# Reshaping a minibinder for a cold-shock domain protein

The target is a cold-shock domain (CSD) protein from Alphaproteobacteria, and the starting design is a helical minibinder of 85 residues.

Target sequence: MTEQSSGISATVKWFNPTKGFGFVTALDTPRDALLHASVLAKQGKRWLPEGTEVEVIIDEGPKGLVVSELLEFQEPQEPDNADADADWIEAEVKFFNFSKGYGFAMIFGADGETEDVFFDSRALAQADLDPPRPGERFLVQLMQRPQGQAAKRIKVA

Starting design: SKERRKKIIKEIIENILFIKLVLAIINDDDEEVEELAELFDEDYKEFVKEFIRQLKTLSKKNRLMVIEFNIEEIKELIEKLENEQ

Structure prediction before any mutation:
């Protein structure tokens, strides 16, 4: 017998590393499947950002569909090192919504004024950071967008 | 397949609903915010309530950035739908 089994394609709906679980959505299944932290750990991962493409084996569990094996996942894009000398600015997390995969953090100006900076799960994943809680601090390198400022890169403070 | 296309279309519709929700918040239309929130699937409503609270802490300019992000998500889904033929 030389038949090869393969997993199915799915997309991470969200993953909460504090609670240790999340869900994947597969087009070939009727419902979302539970993704437990133990399955990620076998691949050396603490979490996967919302929207990550994965290949998984999905089985029927007592409470519904579960991911039994993570076969492949999309790696985060590596950051461009051309900006290594750009300023790092301290920011304080206002919120992060792991279901949508983004949040905002505050930076403080010289006169105590604040400005909100957009950041997303891919910048966190590239920095190997867990989704932060409100009030946590990290460093950002900014990029200007037409609507406002966003974090191009993030690192631990 | 038809079922795969239906799932992608549903996801596009949910993204459009998020954009409408953000626009309602920008317009200070609390009645419309409540009406739009009821259109999401029951198992997603807890996240929508938190999302509304979070959006209300943002400036109009940053709420517009949220809309732009969701437009980019819709564009990606449209490409996915086109490849599902």
């Amino acid at each position: 017998m030389t038949e090869q089994s393969s997993g199915i394609s799915a997309t991470v709906k969200w993953f909460n590393p504090t609670k240790g679980f999340g869900f994947v959505t597969a087009l070939d299944t009727p419902r979302d499947a539970l993704l437990h932290a133990s399955v990620l750990a076998k691949q050396g991962k603490r979490w996967l950002p919302e929207g990550t493409e994965v290949e998984v084996i999905i089985d029927e569990g007592p409470k519904g569909l579960v991911v039994s094996e993570l076969l492949e996942f999309q790696e985060p894009q590596e950051p461009d090192n051309a900006d290594a000398d750009a300023d790092w600015i301290e920011a304080e997390v206002k919120f992060f919504n792991f279901s949508k995969g983004y949040g905002f953090a505050m930076i403080f100006g010289a006169d105590g004024e604040t400005e909100d900076v957009f950041f997303d799960s891919r910048a966190l994943a590239q920095a190997d950071l867990d989704p932060p809680r409100p009030g946590e601090r990290f460093l950002v390198q900014l990029m200007q967008r037409p609507q406002g400022q966003a974090a191009k890169r993030i690192k631990v403070a | 397949s038809k079922e795969r296309r239906k799932k992608i279309i549903k996801e596009i519709i949910e993204n459009i609903l998020f954009i409408k929700l953000v626009l309602a918040i920008i317009n200070d239309d609390d009645e419309e915010v409540e009406e739009l929130a009821e259109l999401f699937d029951e198992d997603y409503k807890e996240f929508v309530k938190e999302f509304i609270r979070q959006l209300k802490t943002l400036s109009k300019k940053n709420r517009l950035m949220v809309i732009e992000f969701n437009i980019e998500e819709i564009k990606e889904l449209i490409e996915k739908l086109e490849n599902e033929q």

The binder's third and fourth helices and the loop between them lie across target strands carrying the aromatic residues F95, Y102, F104 and F118. Binder Q54, L58, N62, M65, V66 and F69 cover these rings, while neighbouring side chains reach target loop residues K100 and Q147. The first helix rests against target L27.

All structures and outcomes here are computed rather than measured, so they may be mistaken. Each mutant is made from the running best, initially the starting design.

## 1. K7Y, L58H, N62D and L64P

Binder K7 hydrogen-bonds to the target backbone around L27. Binder L58 covers target F95 and F104, N62 meets target F104, and L64 touches target Q147. Judged against the running best, this mutant's predicted hold on the target is far looser.

No reliable pose emerges. Proline may disrupt helix 4, and the more polar residues may suit the aromatic surface poorly, but the four effects cannot be separated.

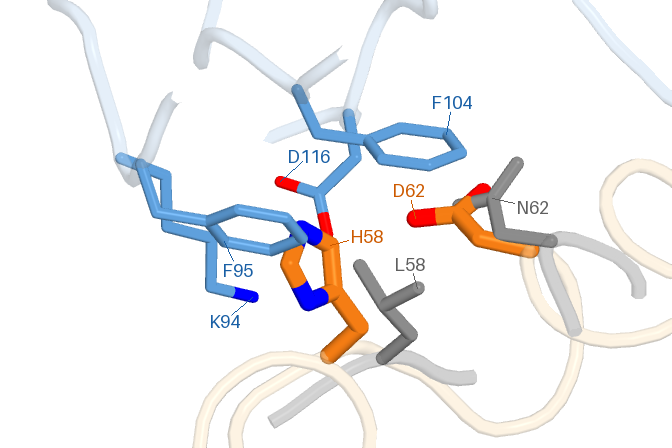
L58H and N62D laid onto the earlier pose, with old side chains gray, new ones orange, and target K94, F95, F104 and D116 blue. The close-ups each come from a single predicted structure, whose polar contacts are dashed; the text goes by what most predictions agree on, which may be fewer bonds.

## 2. L64K

Binder L64, in helix 4, leans on target Q147. What L64K produces is essentially unaltered predicted binding, so leucine stays.

Lysine touches the same glutamine, suggesting that its hydrocarbon stem can stand in for leucine here.

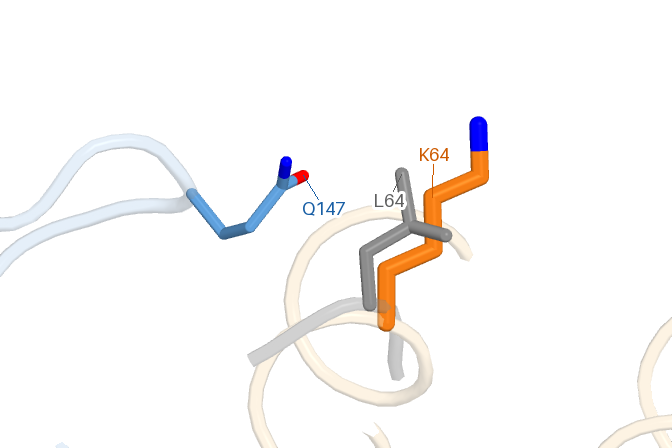
L64K beside target Q147.

## 3. M65H

Binder M65, also in helix 4, lies against target F118, Q147 and G148. Computed affinity following M65H turns out lower.

The mutant cannot be placed with confidence. Histidine is more polar and less flexible than methionine, and may cover target F118 less well.

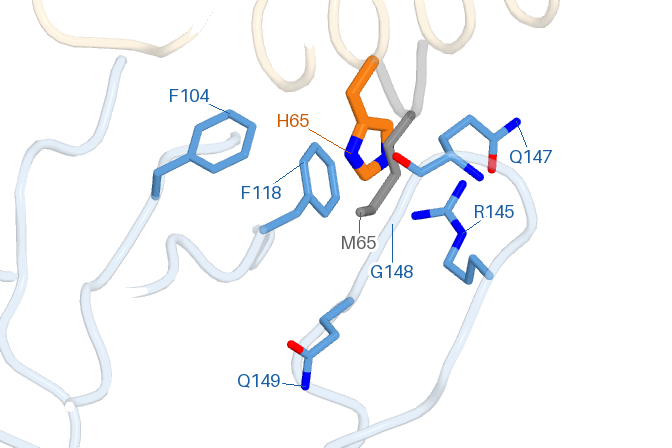
M65H among target F104, F118, Q147 and G148.

## 4. L58Y

From the binder's loop, L58 contacts target F95 and F104. Relative to the running best, L58Y is predicted to weaken the association greatly.

Without a dependable pose, the new contacts are unknown. A plausible reading is that the long, flat tyrosine does not fit where the compact leucine nestles against both rings.

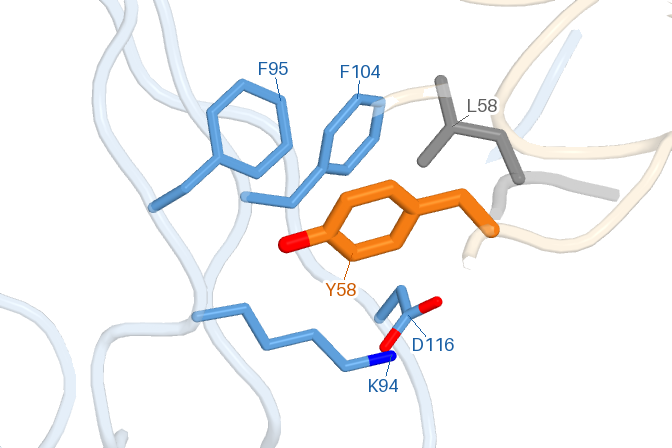
L58Y with target K94, F95, F104 and D116.

## 5. N62A

Binder N62 sits early in helix 4, against target F104. The N62A mutant's modelled hold on the target is far firmer, and it becomes the running best.

Alanine touches target F104 and D116. Binder S59 gains hydrogen bonds to target D116 and binder M65 reaches target F104, although some contacts with target Y102 and K100 disappear. The small, helix-favoring alanine probably lets this end of the helix settle closer, without burying a polar amide against a ring.

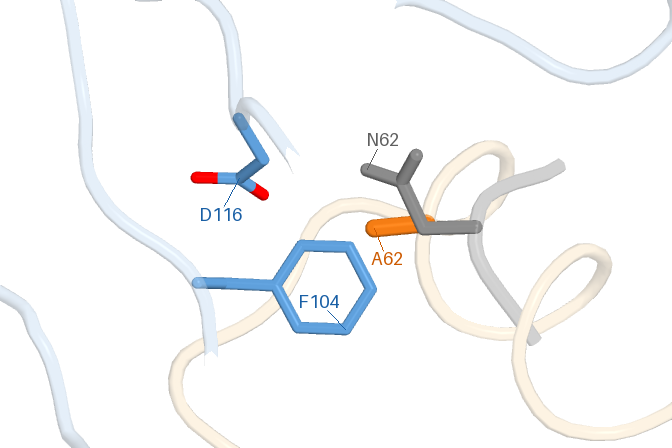
N62A next to target F104 and D116.

## 6. Q54Y

In helix 3, binder Q54 rests on target F95 and hydrogen-bonds to target N97. Q54Y produces much weaker predicted binding.

Tyrosine keeps target F95 and reaches target P134, but the hydrogen bond is gone, and binder F51 trades target K100 for F95. The bulky ring may disturb the way helix 3 sits.

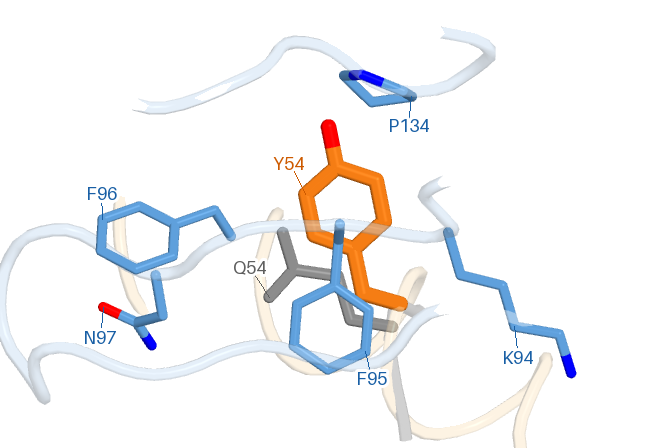
Q54Y with target F95, N97 and P134.

## 7. F47S, A62Y, E68S and N70Q

Binder F47 grazes target S99, A62 meets target F104 and D116, E68 touches target Q147, and N70 just reaches target K100. Expected affinity following these substitutions turns out far lower.

The serines hydrogen-bond to target S99 and Q147, while binder Q70 makes only glancing contact. Binder Y62 adds hydrogen bonds to target E115 and the target backbone, but binder S59 loses its bonds to target D116. Bulk at position 62 may undo the fit that alanine allowed, though its effect is not isolated. New hydrogen bonds alone do not guarantee a better design.

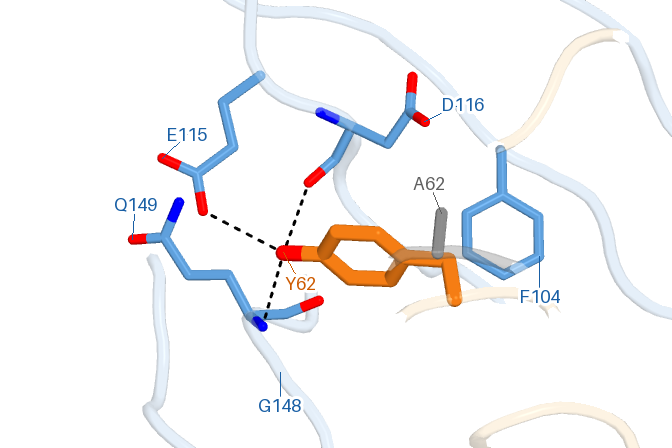
A62Y among target F104, E115, D116, G148 and Q149.

## 8. F51P, Q54R, L58F and K61T

Binder F51 touches target K100, Q54 and L58 share target F95, and K61 lies on target Q147. Relative to the running best, these substitutions greatly weaken the modelled association.

The mutant has no trustworthy pose. Proline could break helix 3, and a ring at position 58 recalls L58Y, but no single substitution can be blamed.

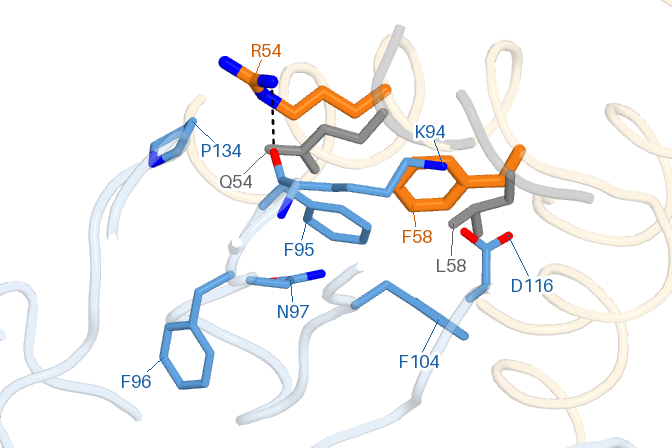
L58F and Q54R near target F95, N97, F104 and D116.

## 9. K80Y

Binder K80, toward the end of helix 4, has no lasting contact with the target. Judged against the running best, the K80Y mutant's predicted grip is firmer, and the substitution is carried forward with N62A.

Tyrosine settles on target F21 and L34, part of a second hydrophobic surface. The pose shifts: binder E11 forms a salt bridge with target K19 and binder N15 hydrogen-bonds to target K100, while some packing on target Q147 and F104 is lost. The ring probably gives the long helix an anchor at its far end.

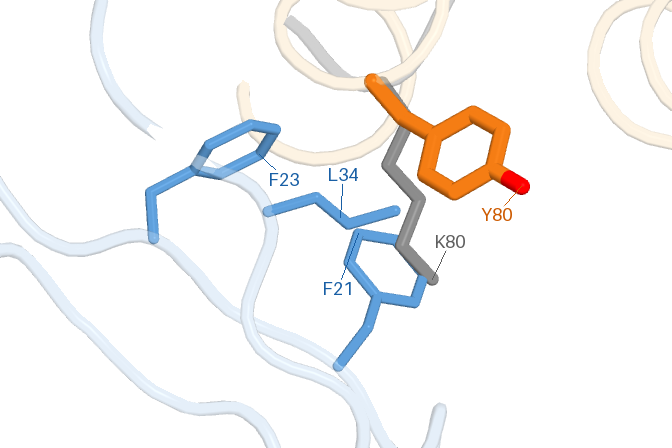
K80Y with target F21, F23 and L34, the old binder laid onto the new pose.

## 10. N83Y

Near the binder's C-terminus, N83 now touches target F23 and hydrogen-bonds to the backbone of target D32. What N83Y produces is tighter computed binding, making this the running best.

Tyrosine lies against target F23, L34, K63, G64 and L65, and hydrogen-bonds to the backbone of the last two. It seems well suited to this spot, offering a ring for hydrophobic side chains and a hydroxyl for exposed backbone.

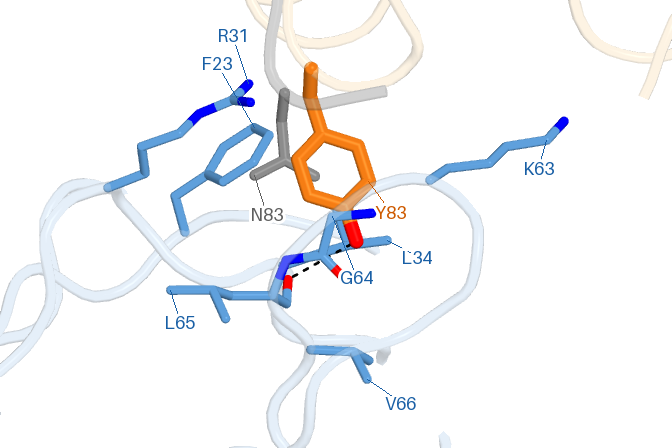
N83Y among target F23, L34, K63, G64 and L65.

## 11. E73D

Midway along helix 4, binder E73 forms salt bridges with target K19 and K100. Predicted affinity following E73D is about the same, and glutamate is retained.

The shorter aspartate pairs only with target K19, which suggests that bridging both lysines adds little.

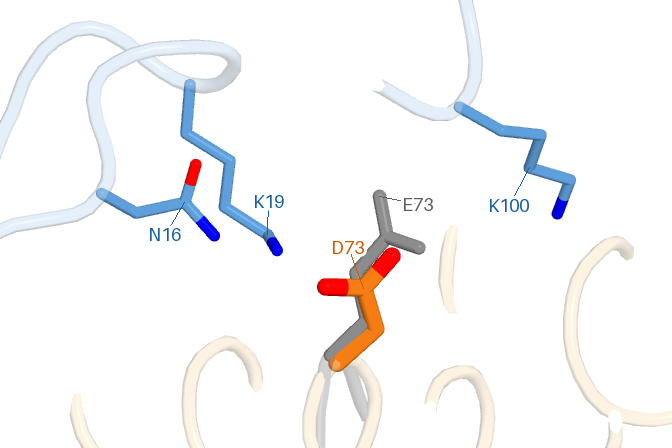
E73D with target N16, K19 and K100.

## 12. Q54Y

In the current running best, binder Q54 touches target F95 without bonding to target N97. In this setting, Q54Y weakens the predicted association.

Tyrosine stays on target F95 and binder F51 joins it, but hydrogen bonds from binder S59 to target D116 and from binder N70 to target K100 are lost. Losing the N97 bond cannot explain both Q54Y results, so crowding around target F95 is the likelier common cause.

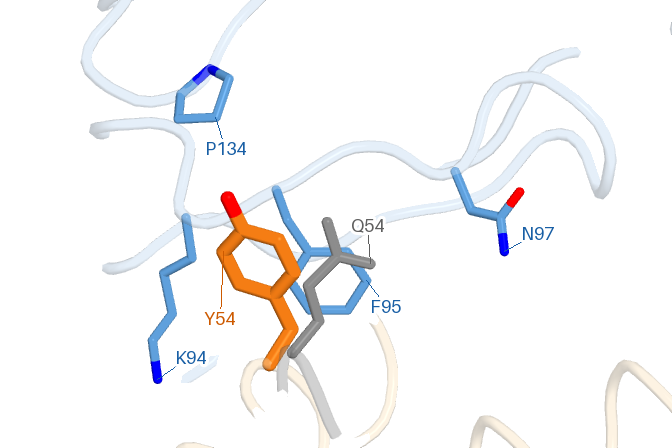
Q54Y beside target K94, F95, N97 and P134.

## 13. T57Q, M65Q, N70Y and E79I

Binder T57 bonds through its backbone to target K94, M65 lies between target F118 and the loop around Q147, and N70 bonds to target K100. Binder E79 pairs with target K13, hydrogen-bonds to target W14 and touches target F23. Against the running best, this mutant's computed hold is looser.

Binder Q57 keeps the backbone bond. Binder Q65 bonds to the backbone of target Q149 but leaves target F118, while binder Y70 and I79 offer packing in place of their predecessors' polar bonds. Any of these losses could contribute.

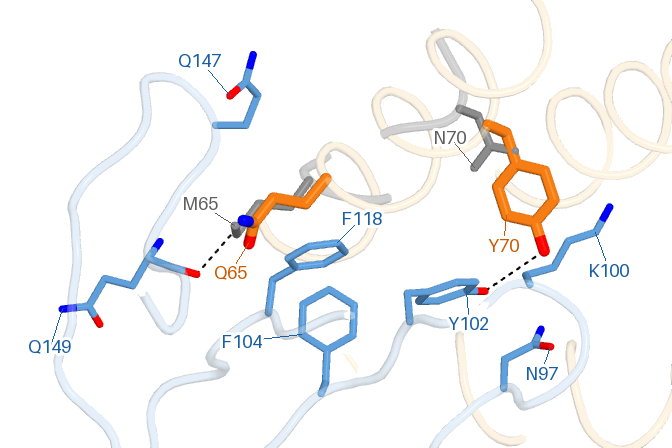
M65Q and N70Y with target K100, Y102, F104, F118 and Q149.

## 14. I9T, L55T, M65F and E79D

Binder I9, in helix 1, and L55, in helix 3, make no consistent target contact. Binder M65 contacts target F118 and the Q147 loop, and E79 engages target K13, W14 and F23. Together these substitutions produce tighter predicted binding, and all four are kept.

Binder F65 retains methionine's contacts and adds target F104 and A150. Binder D79 preserves the salt bridge and hydrogen bond, T55 brushes target Y102, and T9 stays off the interface. Binder Q54 and E68 gain hydrogen bonds to target N97 and Q147, while binder S59 loses one to target D116. Fuller aromatic packing at position 65 is an appealing explanation, but M65F is not tested alone.

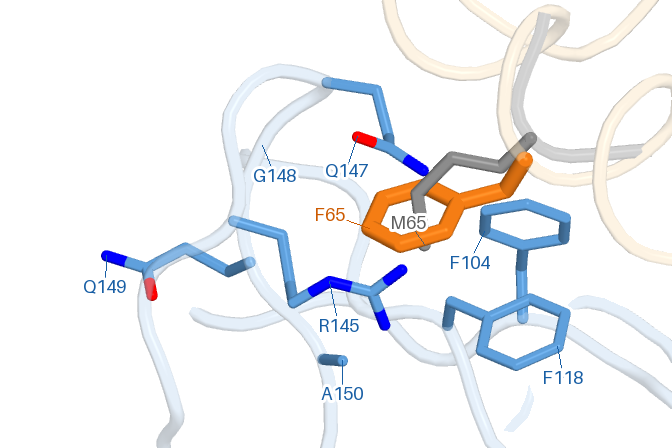
M65F among target F104, F118, R145, Q147 and A150.

## 15. F18L

In helix 1, binder F18 lies against target K100. Relative to the running best, F18L does not appreciably alter the modelled association, so phenylalanine remains.

Leucine keeps the contact, though binder F47 loses touch with target N97. Either hydrophobic side chain apparently serves beside the lysine's stem.

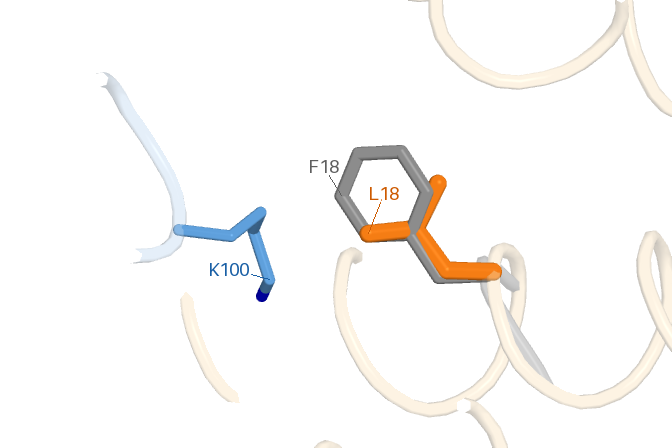
F18L next to target K100.

## The resulting design

The best design overall is mutant 14, carrying I9T, L55T, N62A, M65F, E79D, K80Y and N83Y. It is predicted to bind far better than the starting design, with a confidently modelled interface.

Final design: SKERRKKITKEIIENILFIKLVLAIINDDDEEVEELAELFDEDYKEFVKEFIRQTKTLSKKARLFVIEFNIEEIKELIDYLEYEQ

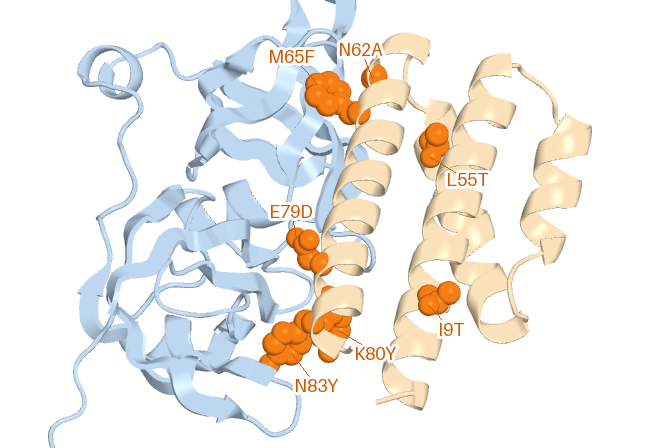
The final complex, with the target pale blue, the binder pale orange and the substituted side chains as orange spheres.

## What this target wants from a binder

The predictions favor a long helix spanning two aromatic surfaces. On the one formed by target F95, Y102, F104 and F118, they favor binder leucine at 58, a small alanine at 62 and a large hydrophobic residue at 65, with binder V66 and F69 completing the cover. On the other, around target F21, F23 and L34, tyrosines at binder positions 80 and 83 each improve predicted binding.

Polar contacts border these patches. The favored design keeps glutamine at 54, binder S59 beside target D116, and acidic residues at 73 and 79 facing target lysines. Binder positions 18, 64 and 73 tolerate the single substitutions tried, without gain.

The predictions argue against tyrosine at binder position 54 or 58 and histidine at 65. More tentatively, since the evidence comes from combined substitutions, they also discourage bulk at 62, glutamine at 65, removing the acid at 79 and placing proline in the contacting helices.